Scientist: The target is an IclR family transcriptional regulator from Pseudomonadota, possibly just one domain of it: MAGSQIERAFSLVESLTGEPQGLPLQTLAERLDIPKSAAHRMLTELVRLGYVRQNRENSRYQLSAKLVALGFRYLASNGADIIQPILDRLAPGQR

The starting binder is an antibody Fv: VH: EVQLVESGGGLVQPKGSLKLSCAASGFTSNSPYYNWVRQAPGKGLEWVARIFILFGEPVTYYADSVKDRFTISRDDSQSMLYLQMNNLKTEDTAMYYCVRGFMRYWGQGTSVTVSS VL: DIQMTQSPASLSASVGETVTITCRASGNIDDELAWFQQKQGKSPQLLVYNADELLDGVPSRFSGSGSGTQYSLKINSLQPEDFGSYYCQHHYSNPRTFGGGTKLEIK

Predicted complex (target, then binder):
């Protein structure tokens, strides 16, 4: 079982979700309180898999559009089930 | 300067309960990872529990020896980690350490003694 | 669950000697192994992570090695401050079990 690697990968992805300008390696390592080399190794794999990209000008890491595409595929198959509870809260009698 | 300070230890009877606290200070952000590790007198280290936050949801893990008796939790607004210990046994007697991150930061420990 | 078998349980050595402590995992842990030092009456301190990566500030006389299920911590040219207890721990999966420890004593 590689549960700790999965935990770190999703934590890195989550740290990047609120950062449209990206984050440098040191900041990502500090936020997760993990060693810089451990963060770098994981980010290198996420870049190789296409879920993270590294900006060539400033070396910051950003999420790639691949995660957005995965989300849209899920919405395309289940959109009504996801959206209907939200609509019910906003205007229960006016759907 | 970063610091982890445990509190809440003491003497308790078997089948009793105790809640440990750990205050984190000096860190620039909350860590997704916390653990409790214990050490019985004169013995080695034993991992007890782990909590991390992913997408706003806690994920917890426990050693088999404490499962269903201990509950790890955290309050990131207060920078606090907790360990609720119920149905305590004499074998739970140990120094309890709060551990943050990739096992990088350790508190000084709080002592728990479970004795008649 | 992955168990860690650490050896030796105790070791006597003189200042200036080189010592090696070993850990064996009951299953592959893919280099997800840490080493800790604990001095008498103190909290443990992380020395090595990911089998061979020293934490900043750890003296270069410490080195970690190994792969798969077999791992070692080597301390070259022992100094007086190196005596104490040493523990390995895997961080591959949960539970994150520790080895039984090695007490390193001055001869």
């Amino acid at each position: 079982m590689a549960g700790s690697q999965i935990e770190r990968a999703f934590s890195l992805v989550e740290s990047l979700t609120g950062e449209p300008q990206g984050l440098p390696l040191q900041t990502l390592a500090e936020r997760l309180d993990i060693p810089k080399s451990a963060a770098h190794r994981m980010l290198t794999e996420l870049v190789r898999l296409g879920y993270v990209r590294q900006n060539r000008e400033n070396s910051r890491y950003q999420l790639s559009a691949k995660l957005v595409a995965l989300g849209f595929r899920y919405l395309a198959s289940n959109g009504a089930d996801i959206i209907q509870p939200i609509l019910d809260r906003l205007a229960p009698g006016q759907r | 300067e970063v610091q982890l300070v445990e509190s809440g230890g003491g003497l308790v009877q078997p089948k009793g309960s105790l809640k440990l606290s750990c205050a984190a200070s000096g860190f620039t952000s909350n860590s997704p990872y916390y653990n409790w590790v214990r050490q019985a007198p004169g013995k080695g280290l034993e991992w007890v529990a782990r909590i991390f936050i992913l997408f706003g949801e806690p994920v917890t893990y426990y050693a088999d020896s404490v499962k269903d008796r201990f509950t790890i939790s955290r309050d990131d607004s207060q920078s606090m980690l907790y360990l609720q210990m119920n149905n305590l046994k004499t074998e739970d007697t140990a120094m309890y350490y709060c551990v943050r991150g990739f096992m990088r930061y350790w508190g000084q420990g709080t002592s728990v003694t479970v004795s008649s | 669950d992955i168990q860690m078998t650490q050896s030796p349980a105790s070791l006597s050595a003189s200042v200036g000697e080189t010592v090696t402590i070993t850990c064996r995992a009951s299953g592959n842990i893919d280099d997800e192994l840490a080493w800790f030092q604990q001095k008498q009456g103190k909290s443990p301190q992380l020395l090595v992570y990911n089998a061979d990566e020293l934490l900043d500030g750890v003296p270069s006389r410490f080195s970690g090695s190994g792969s798969g299920t077999q791992y070692s911590l080597k301390i070259n040219s022992l100094q007086p401050e190196d005596f104490g207890s040493y523990y390995c721990q895997h961080h591959y999966s949960n539970p994150r079990t520790f080895g039984g420890g090695t007490k390193l004593e001055i001869k």

Where does it sit?

Colleague: On the target's first helix, around Glu7, Arg8 and Glu14, and on the stretch from Arg31 to Arg41, including the Asp33, Ile34 and Pro35 loop. Binder residues carry VH or VL, numbered sequentially along each chain; unlabelled residues are the target's. All structures and binding verdicts here are computed predictions, not measurements.

Scientist: Would VH phenylalanine 102 to isoleucine make a stronger or weaker candidate?

Colleague: Neither; it is predicted to be equivalent. Phenylalanine rests against Arg8 and Ile34, with a backbone hydrogen bond to Asp33. Isoleucine lies against Ile34 and Pro35, apparently an even trade. The starting design remains the incumbent, our best so far.

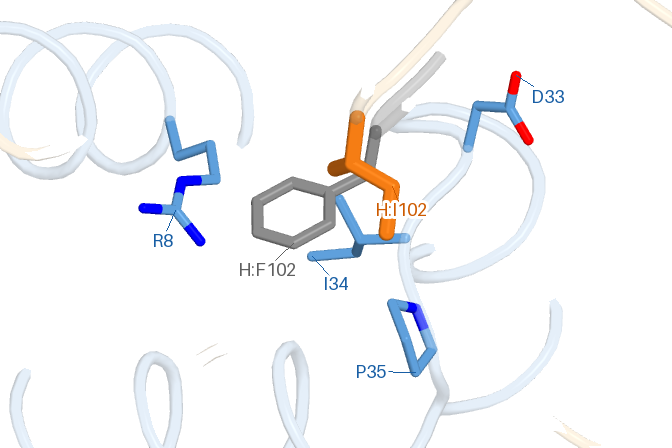
VH phenylalanine 102 (gray) to isoleucine (orange), with target Arg8, Asp33, Ile34 and Pro35 (blue). Each close-up shows one of several predicted models, with close polar atoms joined by dashes; the discussion ignores those that don't recur across predictions.

Scientist: Is VL glutamate 32 to isoleucine an improvement?

Colleague: No, a predicted step backward. Glutamate forms a salt bridge with Arg8 and a hydrogen bond with Gln5. Isoleucine's side chain can do neither, which may explain why the variant has no reliable placement.

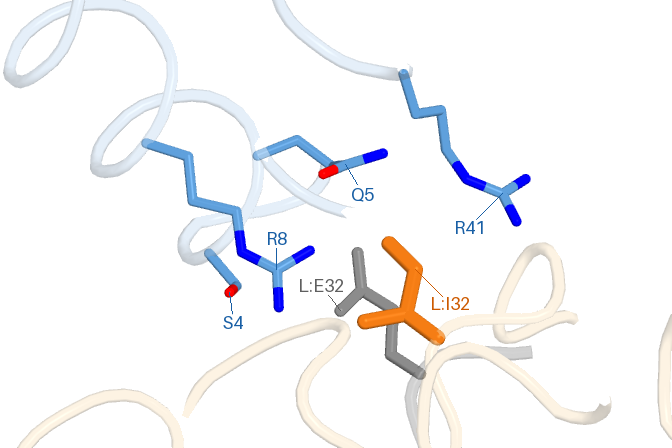
VL glutamate 32 to isoleucine, with target Gln5, Arg8 and Arg41.

Scientist: Would VH phenylalanine 55 to tyrosine, plus VL serine 93 to tryptophan, bind better or worse?

Colleague: Worse, by prediction. Originally, VH Phe55 contacts Glu14 and VL Ser93 contacts Met1. Both replacements add bulk, but the complex becomes uncertain, and neither can be blamed alone.

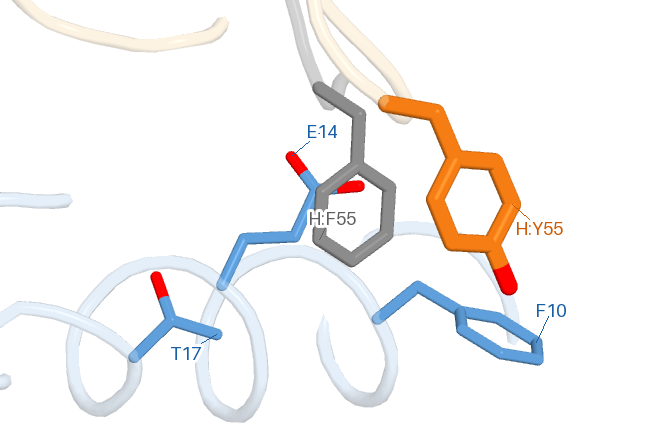
VH phenylalanine 55 to tyrosine, with target Phe10, Glu14 and Thr17.

Scientist: Evaluate three VL mutations together: glutamate 32 to glutamine, tyrosine 49 to leucine and glutamate 53 to alanine.

Colleague: Predicted affinity decreases, with no dependable arrangement. The variant removes the charge facing Arg8 and both side chains that hydrogen-bond to Ser37. The lost charge is a plausible cause, though not isolated.

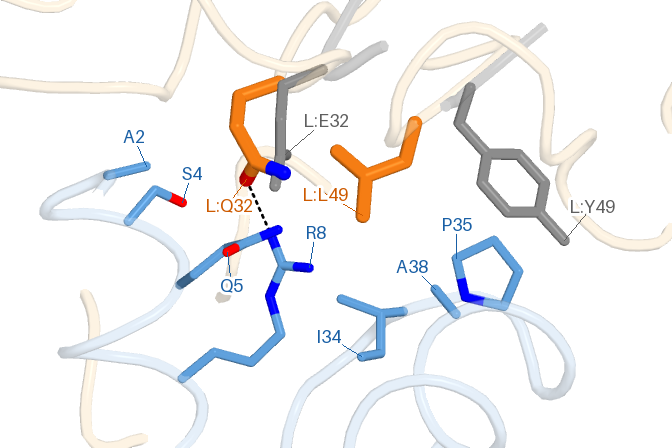
VL glutamate 32 to glutamine and tyrosine 49 to leucine, with target Gln5, Arg8, Pro35 and Ala38.

Scientist: How would you classify VH arginine 104 to leucine, with VL tyrosine 49 to asparagine and VL glutamate 53 to serine?

Colleague: Affinity-enhancing, as modelled, so all three carry forward. VL Asn49 keeps the Pro35 contact, VL Ser53 only grazes Ser37, and VH Leu104 brushes Asp33 where arginine brushed Ile34. VH Ser31 gains a hydrogen bond to Leu32's backbone. The Ser37 bonds appear dispensable, but the contacts don't clearly explain the gain.

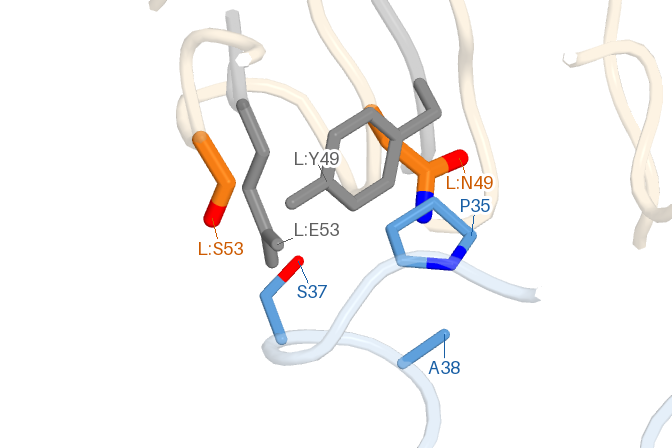
VL tyrosine 49 to asparagine and glutamate 53 to serine, with target Pro35, Ser37 and Ala38.

Scientist: Does VL aspartate 31 to leucine enhance affinity over this incumbent?

Colleague: No, predicted affinity is comparable, so aspartate stays. Neither residue holds a lasting target contact, although VH Tyr61 loses a hydrogen bond to Glu7.

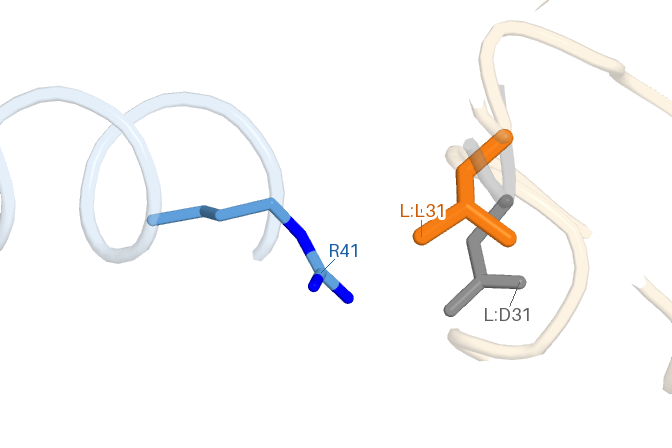
VL aspartate 31 to leucine, with target Arg41.

Scientist: Is VH phenylalanine 55 to arginine a stronger or weaker candidate?

Colleague: Far weaker, the prediction says, and its position on the target is unresolved. The ring lies against Phe10 and Glu14. Arginine might seem a natural partner for Glu14, but this patch apparently prefers a nonpolar face.

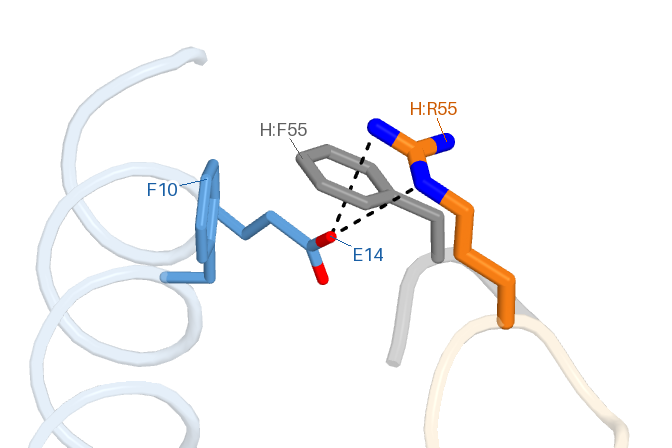
VH phenylalanine 55 to arginine, with target Phe10 and Glu14.

Scientist: Do VH serine 29 to leucine, VH glycine 101 to proline and VL asparagine 50 to serine together improve things?

Colleague: No, they are a computed step backward, without a trustworthy complex. Leucine cannot reproduce serine's side-chain hydrogen bond to Arg31's backbone, and proline may distort CDR-H3. VL Asn50 only skims Ser37, Ala38 and Arg41. Their effects cannot be separated.

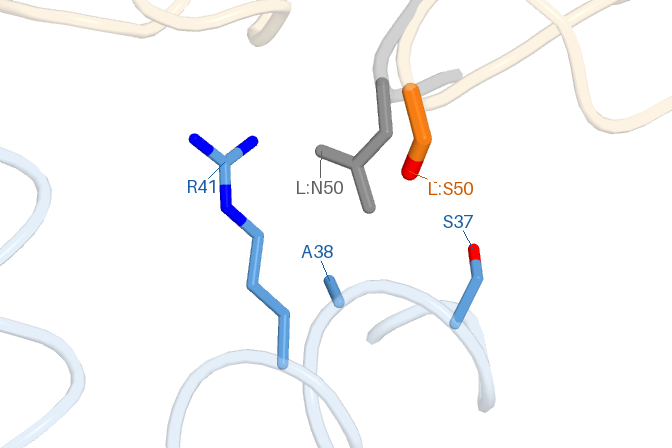
VL asparagine 50 to serine, overlaid on the earlier design's pose, with target Ser37, Ala38 and Arg41.

Scientist: Would VL aspartate 31 to glycine bind better or worse?

Colleague: Worse, as modelled, with uncertain placement. Contacts don't explain it, since aspartate has no persistent ones. Because leucine is tolerated, glycine's flexibility may be loosening CDR-L1.

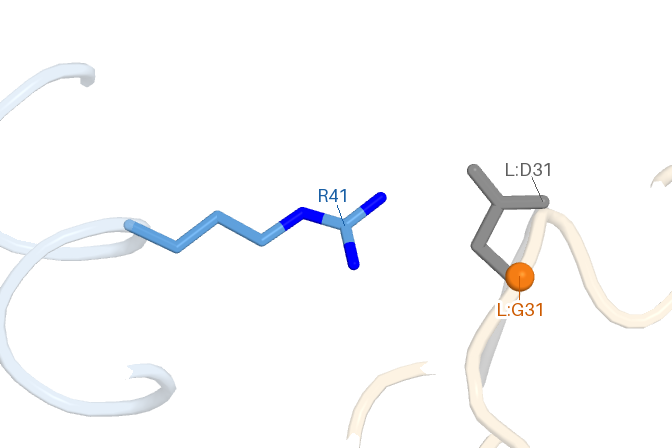
VL aspartate 31 to glycine, with target Arg41.

Scientist: What does VH tyrosine 33 to asparagine do to affinity?

Colleague: Predicted affinity falls sharply, and no convincing complex emerges. Tyrosine leans on Ile34 and hydrogen-bonds to the backbone of Glu7 and Arg8. Asparagine is probably too short to bridge helix and loop.

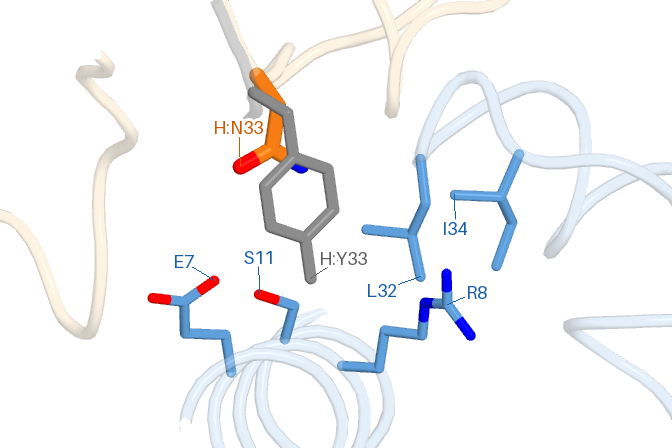
VH tyrosine 33 to asparagine, with target Glu7, Arg8 and Ile34.

Scientist: Classify VH glycine 56 to aspartate with VL arginine 96 to leucine.

Colleague: Neutral in the prediction, so neither is kept. VH position 56 grazes Glu14 either way. VL Leu96 gives up the Glu7 salt bridge, perhaps offset elsewhere: VH Tyr61 settles against Glu7, VH Leu104 against Asp33, and VH Ser31 shifts its hydrogen bond from Leu32 to Asp33.

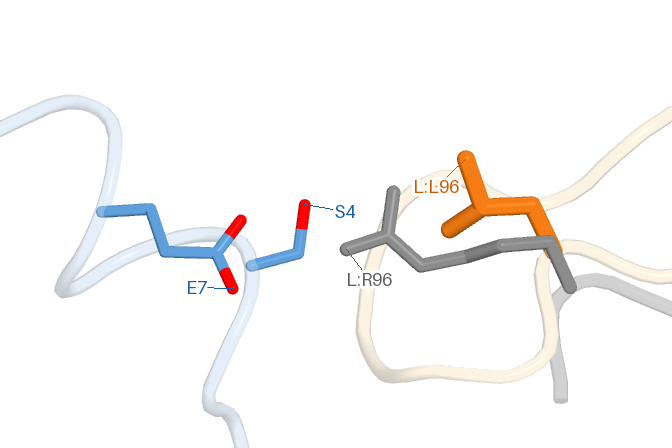
VL arginine 96 to leucine, with target Ser4 and Glu7.

Scientist: Does VL arginine 96 to glutamate show enhanced affinity?

Colleague: Yes, predicted affinity is enhanced, making this the incumbent. A hydrogen bond to Ser4 replaces the Glu7 salt bridge, while VL Glu32 loses its Gln5 bond and VL Leu55 its Pro35 contact. The same VH adjustments appear as in the leucine variant, so the Ser4 bond may be what distinguishes glutamate.

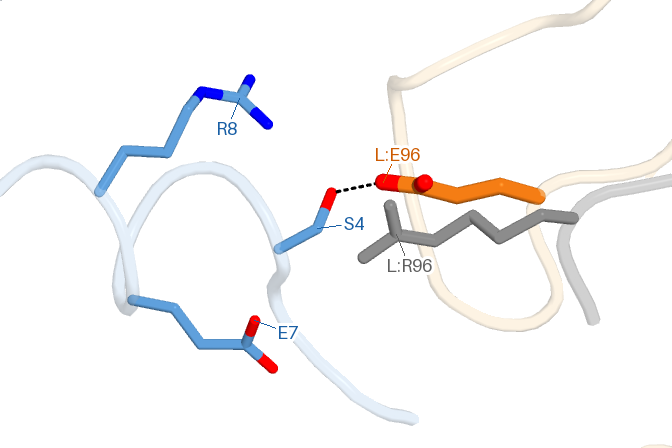
VL arginine 96 to glutamate, with target Ser4, Glu7 and Arg8.

Scientist: Would VH phenylalanine 102 to isoleucine, now with VL asparagine 94 to tyrosine, be stronger or weaker?

Colleague: Stronger, it seems from the model, and both are kept. VL Tyr94 preserves asparagine's hydrogen bond to Glu7 and adds packing against Ser4 and Glu7. VH Ile102 retains the Arg8, Asp33 and Ile34 contacts, though VH Tyr33 loses much of its hold. Isoleucine's earlier neutrality points toward VL Tyr94, but that mutation is never tested alone.

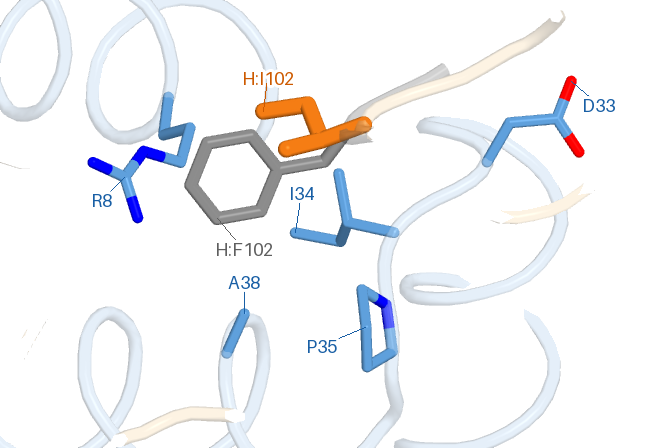
VH phenylalanine 102 to isoleucine, with target Arg8, Asp33, Ile34 and Pro35.

Scientist: Is VH tyrosine 33 to serine, with VL serine 53 to valine, an improvement?

Colleague: No, a predicted setback. Valine sits more closely against Ser37, but VH Ser33 lacks even tyrosine's light contacts, and VH Leu54 leaves Glu14. Losing the ring may be responsible, as with asparagine, though two mutations are involved.

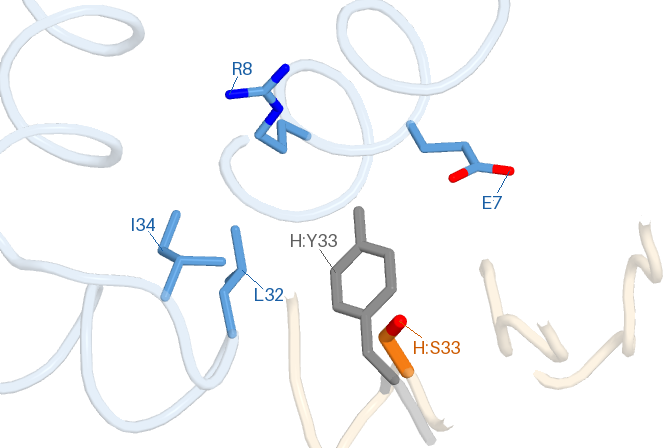
VH tyrosine 33 to serine, with target Glu7, Arg8, Leu32 and Ile34.

Scientist: Would VH tyrosine 33 to tryptophan bind better or worse?

Colleague: Better, by prediction, and it carries forward. Where tyrosine only brushes the target, tryptophan hydrogen-bonds to Glu7 and presses against Glu7, Arg8, Leu32 and Ile34. Its larger ring appears to fill the space between helix and loop.

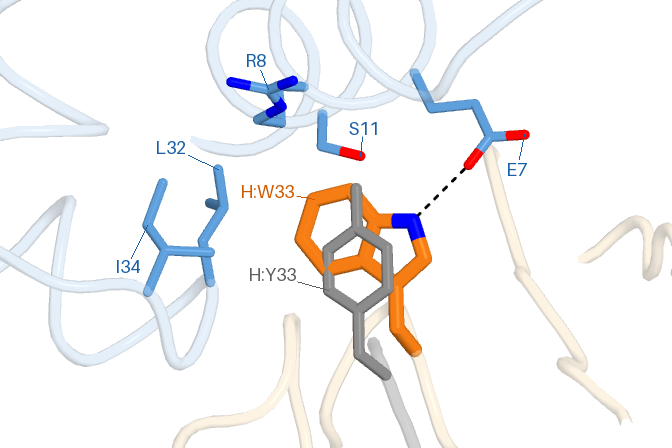
VH tyrosine 33 to tryptophan, with target Glu7, Arg8, Leu32 and Ile34.

Scientist: Evaluate VH asparagine 30 to proline.

Colleague: There is no discernible effect on computed affinity, and the incumbent stands. Both residues make only glancing contact with Arg31.

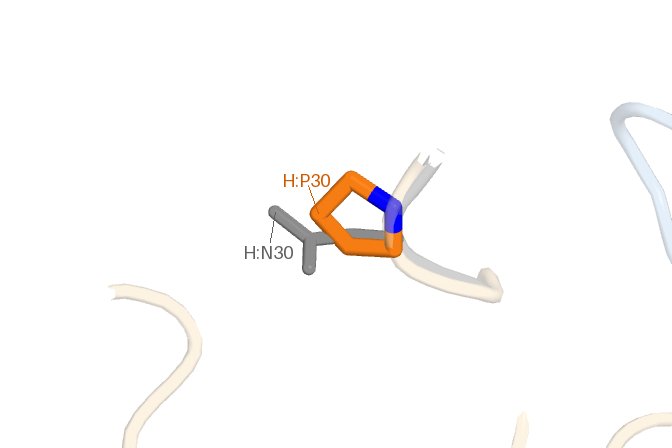
VH asparagine 30 to proline, with no target residue near enough to draw.

Scientist: How does VH phenylalanine 52 to valine classify?

Colleague: Affinity-reducing, as predicted. Valine scarcely reaches Glu7, which the ring covers. Neighbours pick up other contacts, but VH Trp33 loses its Glu7 bond and Leu32 packing, suggesting that phenylalanine also helps position it.

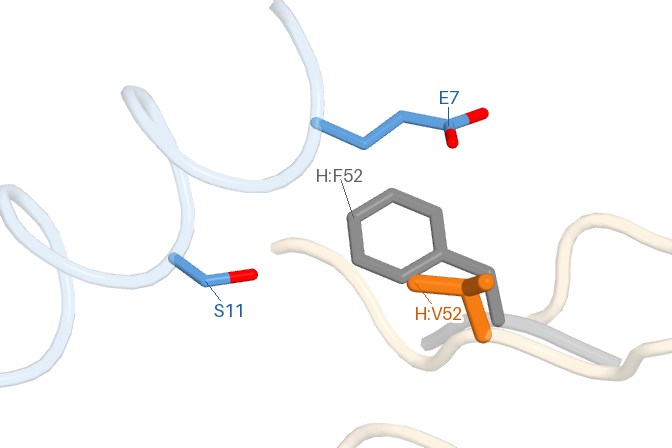
VH phenylalanine 52 to valine, with target Glu7 and Ser11.

Scientist: Which design is best overall?

Colleague: The one with VH Trp33, Ile102 and Leu104, and VL Asn49, Ser53, Tyr94 and Glu96. It is predicted to bind far better than the start, with a confidently modelled interface: VH: EVQLVESGGGLVQPKGSLKLSCAASGFTSNSPWYNWVRQAPGKGLEWVARIFILFGEPVTYYADSVKDRFTISRDDSQSMLYLQMNNLKTEDTAMYYCVRGIMLYWGQGTSVTVSS VL: DIQMTQSPASLSASVGETVTITCRASGNIDDELAWFQQKQGKSPQLLVNNADSLLDGVPSRFSGSGSGTQYSLKINSLQPEDFGSYYCQHHYSYPETFGGGTKLEIK

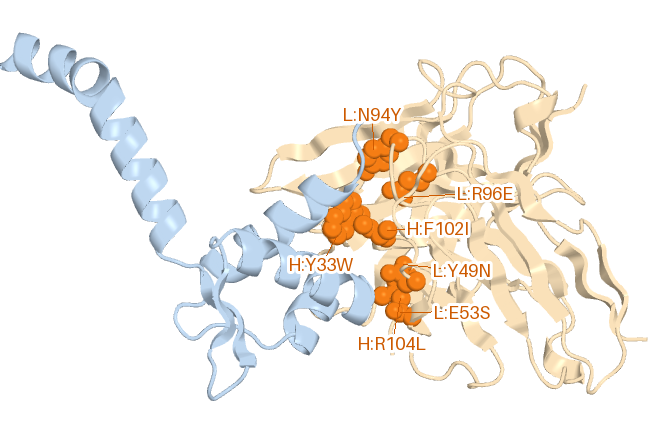
The final complex, with the target pale blue, the binder pale orange and changed side chains as orange spheres.

Scientist: So what does this target want from a binder?

Colleague: The predictions favor aromatic rings along the first helix: tryptophan at VH 33 reaching across to the loop, phenylalanine at VH 52 against Glu7, and phenylalanine at VH 55 against Glu14. VL Tyr94 probably helps too. At the loop, either phenylalanine or isoleucine at VH 102 covers Ile34, while VH Arg100 pairs with Asp33. Glutamates are favored at VL 32, facing Arg8, and VL 96, facing Ser4.

They disfavor shrinking VH 33 or 52, removing the charge at VL 32, and placing glycine at VL 31. They also caution against simply matching charges: arginine near a target glutamate fares far worse than phenylalanine at VH 55, and is outdone by glutamate at VL 96.